# Nanobody variants against a DUF5348 domain-containing protein from Paenibacillaceae

Target sequence: MRKNAFLTYDPSKDQWGVKLRGRWYRMSCGERFGLKIGRTYVGCRLELDTTWYVELPDNTRFILHPRSAYSVSVEA

Starting nanobody (VHH), numbered sequentially along the chain: QVQLQESGGGLVAAGGSLRLSCAASGNVFRLVSVGWYRQAPGKERELVASIFITGSIKYADSVKGRFTISRDNAKNTVYLAMASLKPEDTAVYYCAAADYRNWFARPDNAEDMDYWGQGTQVTVSS

This is the structural model for those sequences.
């Protein structure tokens, strides 16, 4: 079942994750989810190179900014 | 529910031009990729051109420099302008689109497309 959530950064652990029903779930490198772009959720994959980013299906790299929260859809 | 309707096919002389249209209707907000595919008799369906929601475009090597894909978001329509047409371009041309819920859909892969039009015949005479 897919759930809408906010993807946020935890600087103490250098990790991204989502909060579902009051519980934090770390998002691992290689995990896929939907990233909201405009009115549409676009499939993407979380990765880390020099910085955190998501890779879109067209190979665009979208850099994640640690102070931002991103609307996402995740498989729970 | 998304419906794709192609138009603009026909018979054209070699060296000529033709413009195909793909009008999308229904829940068009679901579409993350729209593309053109073609299938000649006895051949496998192949990508011609695709446009992703980011604006990224891909072309098959065989049509680069001759074909142009474009999008009019106000009309929910994707176009394929075909120039310098060759007899080898003769095929049924299909519009296809990927739904955002298919997180694994590659924008240039026919097997990942969720919606297909019925096709429009393009015939290039020598």
């Amino acid at each position: 079942m897919r759930k809408n959530a906010f993807l946020t950064y935890d600087p103490s652990k250098d990790q991204w994750g989502v909060k579902l029903r009051g519980r934090w779930y770390r998002m691992s490198c290689g995990e896929r989810f939907g990233l909201k772009i405009g009115r549409t959720y676009v499939g993407c994959r979380l990765e880390l190179d020099t910085t955190w980013y998501v890779e879109l299906p067209d190979n665009t790299r979208f850099i994640l900014h640690p102070r931002s929260a991103y609307s996402v859809s995740v498989e729970a | 529910q998304v419906q794709l309707q192609e138009s603009g096919g026909g018979l054209v002389a070699a060296g000529g031009s033709l413009r195909l249209s793909c009008a999308a209707s229904g829940n068009v907000f679901r579409l993350v990729s729209v593309g053109w595919y073609r299938q000649a008799p006895g051949k496998e369906r192949e990508l011609v051109a695709s446009i992703f929601i980011t604006g990224s475009i891909k072309y098959a090597d065989s049509v680069k420099g001759r074909f142009t894909i474009s999008r009019d978001n106000a009309k929910n329509t994707v176009y394929l302008a075909m120039a310098s047409l060759k007899p080898e371009d003769t095929a049924v041309y299909y519009c296809a689109a990927a739904d955002y819920r298919n997180w694994f859909a590659r924008p240039d892969n026919a097997e990942d497309m969720d919606y297909w039009g019925q096709g429009t015949q393009v015939t290039v005479s020598s």

All structures and binding effects described here were computed, and however plausible they seem, none was measured.

## The target's strands and its Pro57–Asp58 loop

The first variant, p.Trp103Tyr, ranked far worse than the starting design. In the binder's CDR3, Trp103 had lain across target Arg2, Arg32, Phe33, Gly34, Gly43, Ser73 and Val74. Glycines leave a strand's surface open to a broad, flat ring, and the smaller tyrosine probably covered too little of it. The variant could not be placed reliably on the target, so the starting design remained the parent sequence.

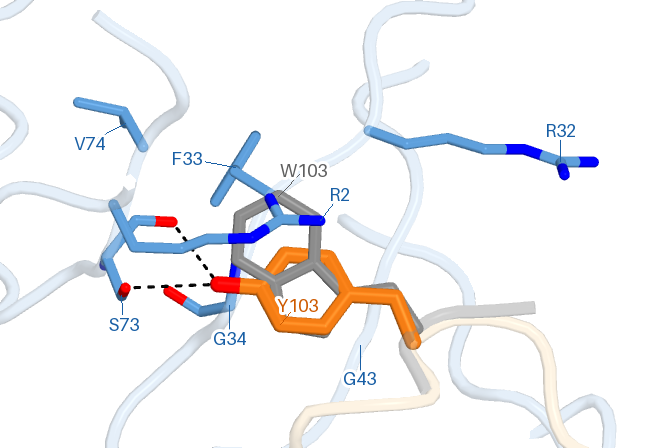
The p.Trp103Tyr site near target Arg32, Phe33, Gly34 and Gly43, with the old side chain in gray, the new one in orange and target residues in blue. Each close-up shows one of several predicted models, with close polar atoms joined by dashes; the text counts only contacts that most of the models share.

With p.Phe29Gln + p.Phe52Tyr + p.Ile53His, predicted affinity decreased sharply. In the parent sequence, the backbone of CDR1 Phe29 hydrogen-bonded to target Thr40. In CDR2, Ile53 rested against that same threonine, and Phe52 against target Val42, Pro57 and Asp58. Added polarity may have suited this partly hydrophobic surface poorly, but the binding geometry was uncertain and no single edit could be blamed.

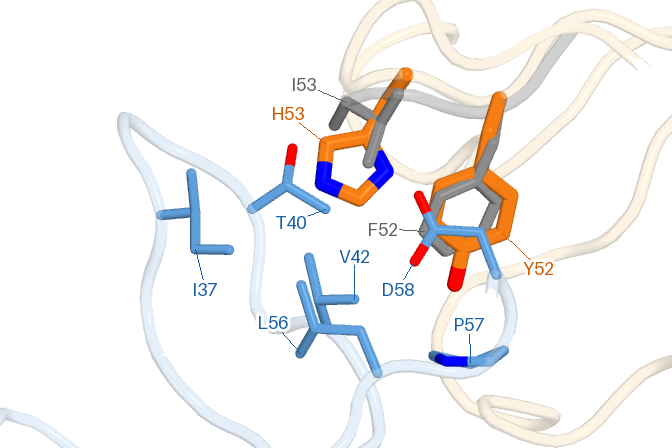
The p.Phe52Tyr and p.Ile53His edits, overlaid on the parent's pose near target Thr40, Val42, Pro57 and Asp58.

The calculation strongly disfavored p.Pro107Lys. Pro107 in CDR3 had nestled against target Pro57 and Asp58. Although lysine could in principle pair with that aspartate, no dependable complex emerged. The proline's compact ring, or the restraint it placed on the loop, probably mattered more than a possible charge pair.

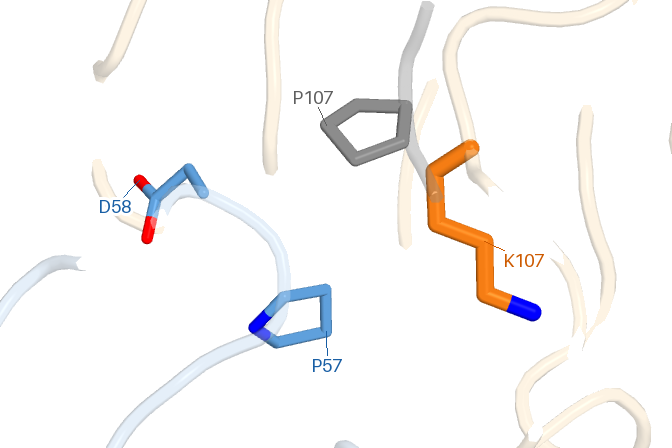
The p.Pro107Lys edit beside target Pro57 and Asp58.

Computed binding went down steeply for p.Val32Arg + p.Ser56Phe + p.Tyr100Phe. The binder's Val32 had only grazed target Thr40 and Val42, Ser56 had hydrogen-bonded to target Asp58, and Tyr100 had leaned on target Thr40 and Tyr41. The variant put a long, charged side chain into CDR1 and removed a hydroxyl from each of the other loops. With its placement unresolved, these effects could not be separated.

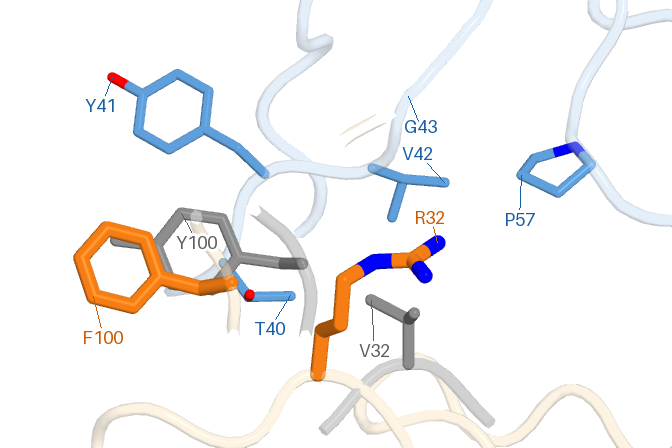
The p.Tyr100Phe and p.Val32Arg edits near target Thr40, Tyr41 and Val42.

On its own, p.Phe52Lys ranked far worse and gave no trustworthy binding geometry. The phenyl ring had covered target Val42 and Pro57 as well as touching Asp58. A flexible, charged lysine was presumably a poor cover for those nonpolar side chains, even with an acid nearby.

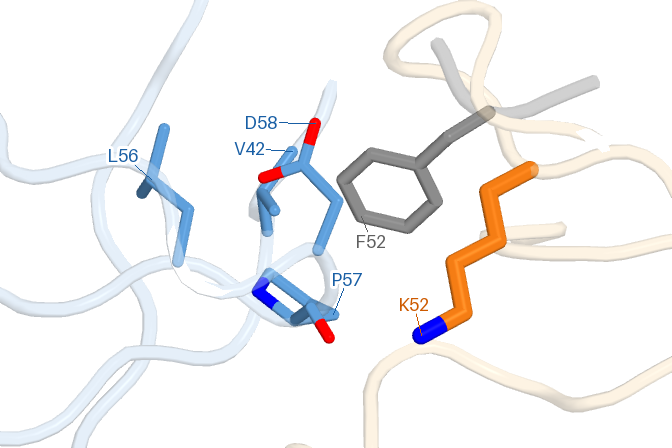
The p.Phe52Lys edit facing target Val42, Pro57 and Asp58.

The variant p.Ile53Thr + p.Lys58Arg + p.Tyr100Lys brought a large decrease in predicted affinity. It replaced the binder's Ile53 and Tyr100, both of which had touched target Thr40, with more polar residues. The binder's Lys58 had made no consistent contact. Lost nonpolar packing was a possible cause, but the complex was too uncertain to show it, and the parent sequence was still the starting design.

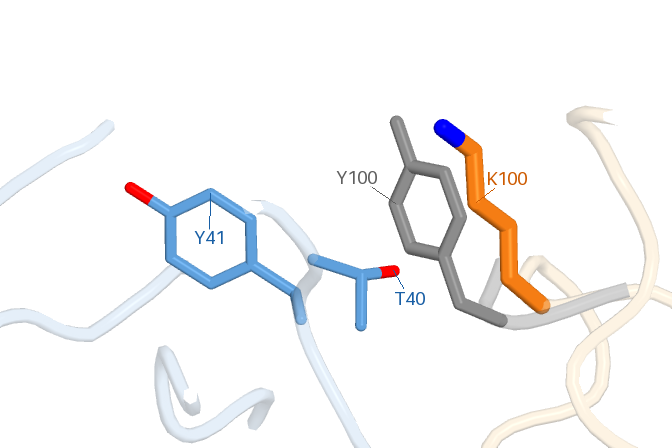
The p.Tyr100Lys edit next to target Thr40 and Tyr41.

## Around target Thr40, Arg2 and Asp58

Computed binding went up with p.Tyr100Asp, which became the parent sequence. The shorter aspartate gave up the tyrosine's contact with target Tyr41, stayed against Thr40 and formed a hydrogen bond to it.

Neighboring contacts shifted too. The binder's Phe29 lost its backbone bond to target Thr40 and settled against Arg39, while Ile53 moved from target Thr40 to Ile37 and Val42. Ser56 stopped packing against target Asp58 but kept its hydrogen bond. The gain could have come from the new bond or simply from removing a bulky ring.

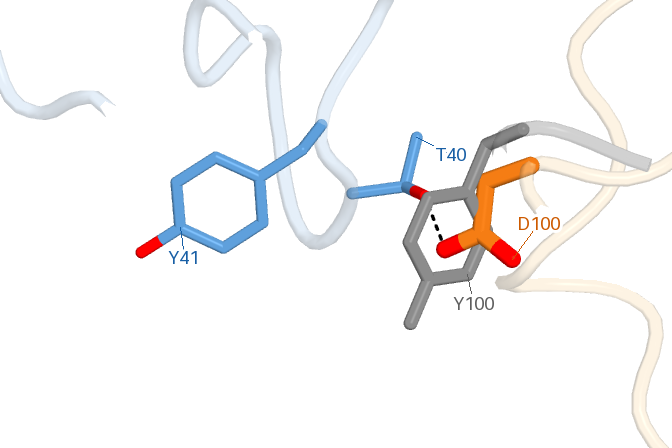
The p.Tyr100Asp edit next to target Thr40 and Tyr41.

Predicted affinity was essentially unchanged by p.Arg101Phe, and the edit was not kept. Both residues at this CDR3 position hydrogen-bonded to target Arg2 through the binder's backbone. That bond needed no particular side chain, which probably explained why such different residues were interchangeable.

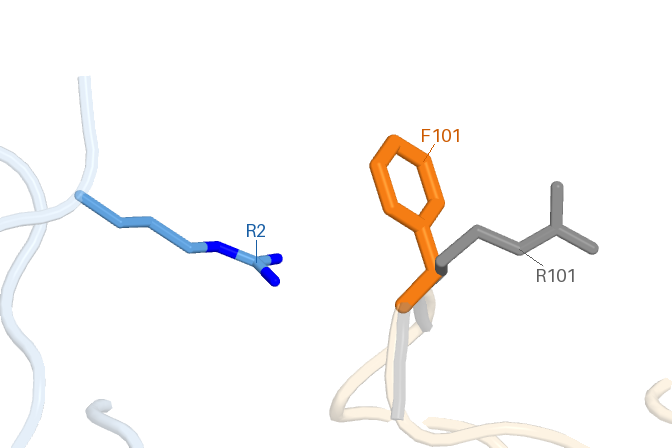
The p.Arg101Phe edit beside target Arg2.

The variant p.Ile53Val ranked level with the parent sequence and was set aside. One carbon shorter, valine still reached target Ile37 but no longer Val42. The binder's Val32 gained contact with target Thr40 and Phe104 with target Gly43, while Asp100 switched its hydrogen bond from target Thr40 to the Tyr41 backbone. These small exchanges appeared to cancel out.

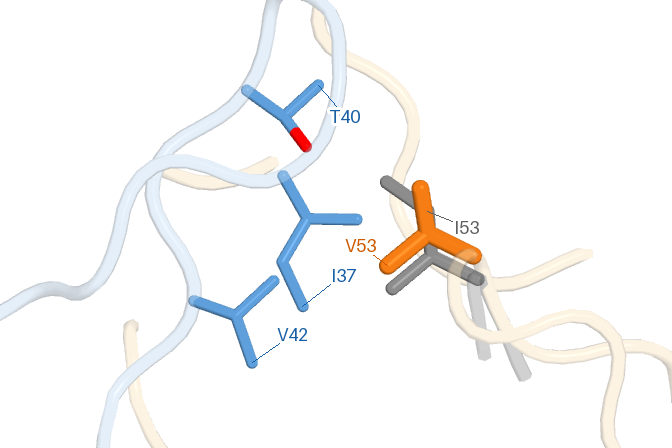
The p.Ile53Val edit among target Ile37, Thr40 and Val42.

Next, p.Asp100Phe was disfavored by the calculation. The ring lay against target Thr40 and Tyr41, much as the original tyrosine had, and the aspartate's hydrogen bond was gone. Other starting contacts returned: the binder's Phe29 bonded to target Thr40, Ile53 left target Ile37 for Thr40, and Ser56 sat against target Asp58. Extra contacts had not brought a better rank, suggesting that an aromatic ring fitted position 100 poorly. Asp100 stayed.

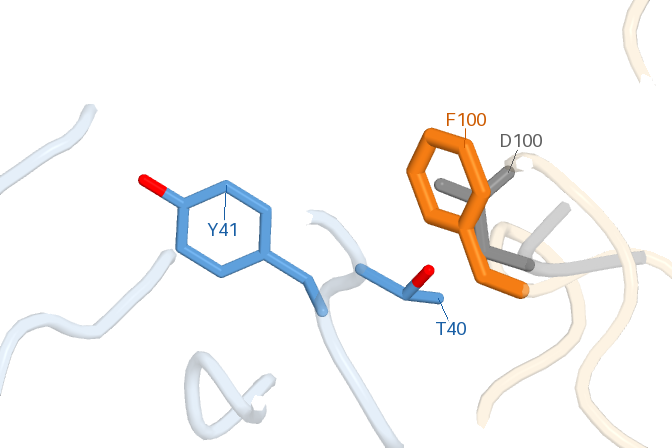
The p.Asp100Phe edit alongside target Thr40 and Tyr41.

For p.Ser56Ile, computed binding went down a long way. Isoleucine touched target Asp58 but could not donate the hydrogen bond that serine had, which probably left the carboxylate crowded by a nonpolar group. The binder's Ile53 also lost target Val42. New contacts from Phe104 to target Gly43 and Cys44 did not make up the difference, and Ser56 was retained.

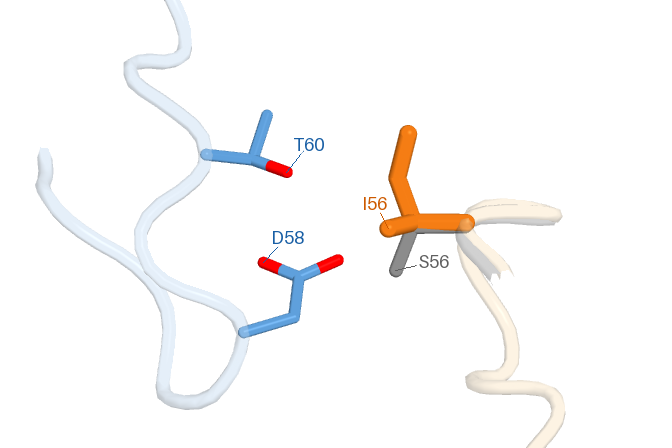
The p.Ser56Ile edit near target Asp58 and Thr60.

Predicted affinity increased with p.Asp100Ala, and this variant became the parent sequence. Alanine only brushed target Thr40 and Tyr41, with no side-chain hydrogen bond. Around it, the binder's Phe29 regained its backbone bond to target Thr40, Val32 met target Val42, and Ile53 traded target Ile37 for Thr40.

The aspartate's hydrogen bond had therefore been dispensable. Alanine outranked aspartate, which had outranked both aromatic residues, so small size seemed the best explanation, perhaps because it let the surrounding loops fit more comfortably.

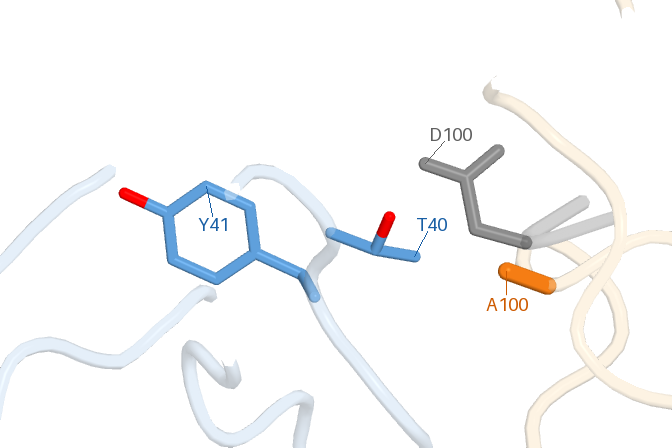
The p.Asp100Ala edit near target Thr40 and Tyr41.

The combination p.Phe29Asp + p.Ala100Tyr + p.Glu111Lys ranked far worse and was dropped. The binder's Asp29 kept the backbone bond to target Thr40 and added a salt bridge to Arg39. Tyr100 pressed against target Tyr41, while position 111 in CDR3 made no lasting contact with either charge. Elsewhere, the binder's Val32 lost target Val42, and Trp103 lost target Arg32. Renewed bulk at position 100 was a plausible contributor, though not an isolated one, and the salt bridge did not rescue the variant.

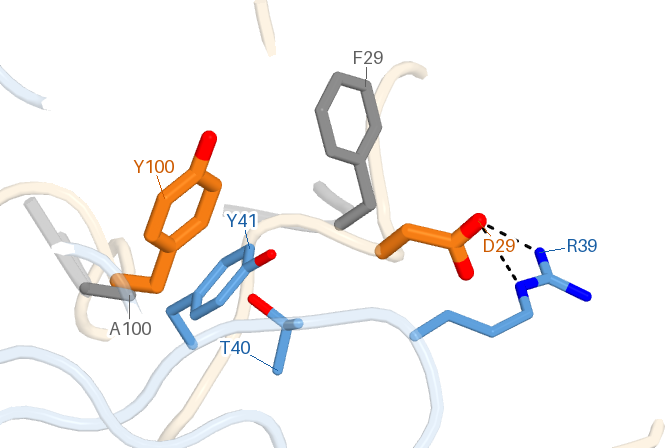
The p.Phe29Asp and p.Ala100Tyr edits by target Arg39, Thr40 and Tyr41.

A large fall in computed binding followed p.Thr54Asp. Like Ser56, Thr54 in CDR2 had hydrogen-bonded to target Asp58. The edit replaced a hydroxyl donor with a negative charge next to another negative charge, so repulsion was a likely cause. The variant had no well-defined position on the target, and Thr54 stayed.

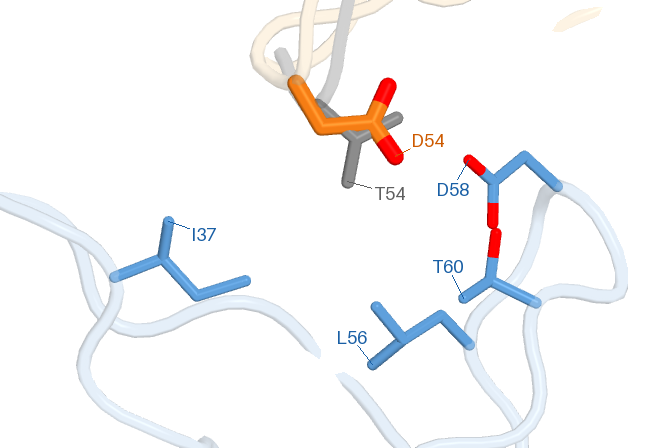
The p.Thr54Asp edit, superimposed on the parent's pose near target Asp58 and Thr60.

## CDR3 and CDR1 at target Pro57 and the arginines

The calculation favored p.Ala105Val, which joined the parent sequence. Alanine at this CDR3 position had scarcely reached target Pro57, whereas valine sat against its ring. No other contact changed, so the extra methyl groups probably helped by filling a small nonpolar gap.

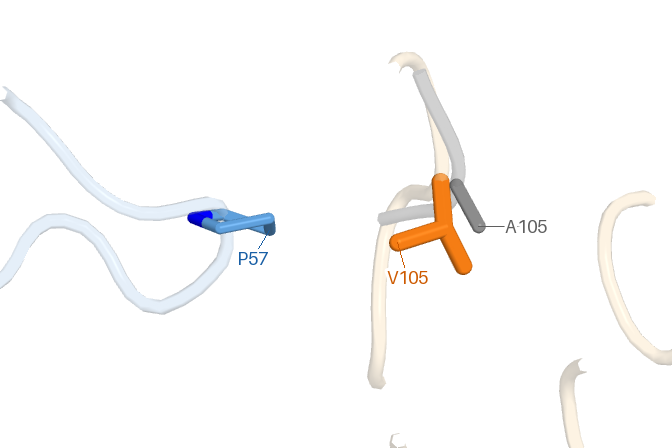
The p.Ala105Val edit beside target Pro57.

With p.Leu31Ile + p.Arg101Phe + p.Phe104Arg, predicted affinity increased again, and all three edits were carried forward. In CDR1, Ile31 lightly touched target Thr40, where leucine had made no regular contact. The binder's Phe101 kept the backbone bond to target Arg2 and now also lay against that residue. Arg104 took over the phenylalanine's contact with target Arg32, bringing two positive charges close together.

Arginines can stack despite their charge, but the contacts did not clearly explain the gain. The p.Arg101Phe edit had been neutral alone in an earlier parent sequence, and the other two were never tried separately, so the credit belonged to the set.

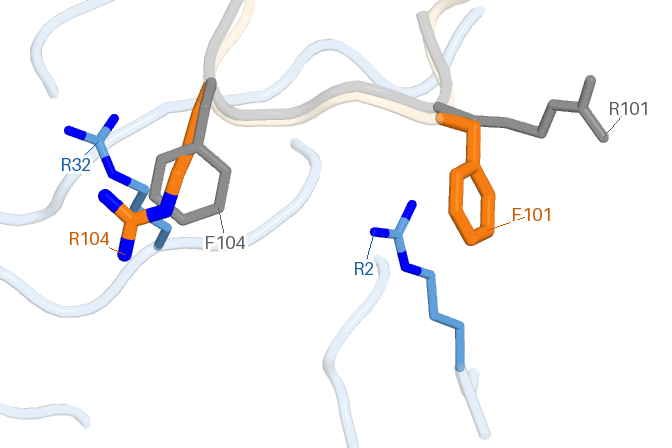
The p.Arg101Phe and p.Phe104Arg edits near target Arg2 and Arg32.

Computed binding held steady with p.Phe29Ser, which was not adopted. In this parent sequence, the binder's Phe29 rested on target Arg39 and bonded through its backbone to Thr40. Serine lost the first contact and kept the second, suggesting that the ring contributed little.

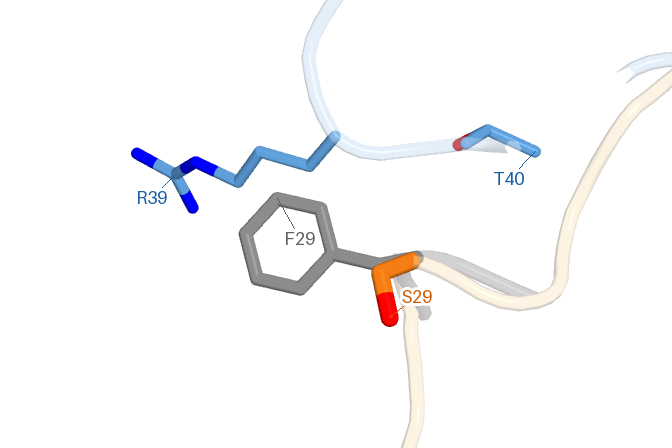
The p.Phe29Ser edit by target Arg39 and Thr40.

The variant p.Phe52Asn was heavily disfavored, and its placement on the target was unreliable. A short, polar amide presumably could not replace the ring's coverage of target Val42, Pro57 and Asp58. Since lysine had also fared badly here, the likely need was for a broad hydrophobic side chain, and Phe52 remained.

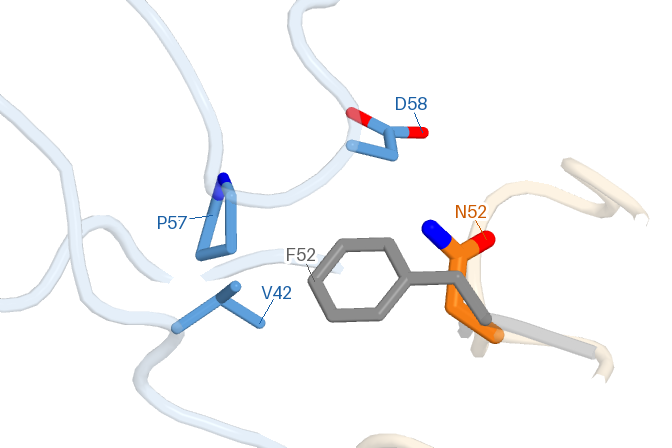
The p.Phe52Asn edit, laid over the parent's pose at target Val42, Pro57 and Asp58.

The p.Phe29Ala variant ranked about the same as the parent sequence and did not replace it. Like serine, alanine gave up target Arg39 while preserving the backbone bond to Thr40. The binder's Pro107 also picked up contact with target Asp58. Position 29 again seemed to contribute mainly through its main chain.

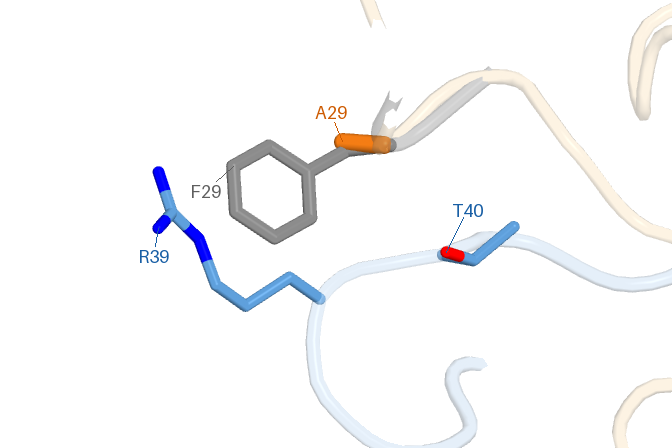
The p.Phe29Ala edit near target Arg39 and Thr40.

## The interface as a whole

The best design carried p.Leu31Ile + p.Tyr100Ala + p.Arg101Phe + p.Phe104Arg + p.Ala105Val relative to the start. It ranked far better than the starting nanobody, and its interface was predicted with confidence.

Final sequence: QVQLQESGGGLVAAGGSLRLSCAASGNVFRIVSVGWYRQAPGKERELVASIFITGSIKYADSVKGRFTISRDNAKNTVYLAMASLKPEDTAVYYCAAADAFNWRVRPDNAEDMDYWGQGTQVTVSS

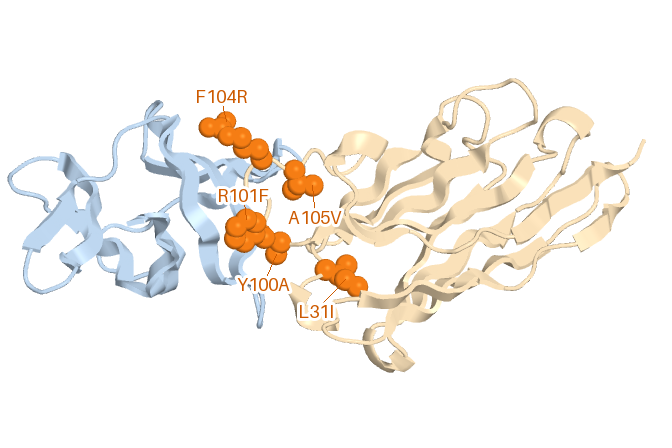
The whole final complex, with the target in pale blue, the binder in pale orange and the side chains that differ from the start as orange spheres.

The predictions favored a binder built around two aromatic residues: Trp103 over the target strands bearing Gly34 and Gly43, and Phe52 over target Val42 and Pro57. Compact nonpolar side chains suited the surroundings, with the binder's Val105 and Pro107 against target Pro57, Val32 against target Val42, and isoleucine or valine at position 53. Target Asp58 was best met by the small hydroxyl donors Thr54 and Ser56.

At binder position 100, the calculation preferred a small residue, with alanine the best of those tried. Positions 29 and 101 bonded to target Thr40 and Arg2 through their backbones and tolerated quite different side chains. Ile31 and Arg104 were supported only as a set with Phe101.

The predictions argued against a smaller ring at binder position 103, polar or charged replacements at 52, lysine at 107 and aromatic bulk at 100. Facing target Asp58, the residues to avoid were an acid at binder position 54 and a bulky nonpolar side chain at 56.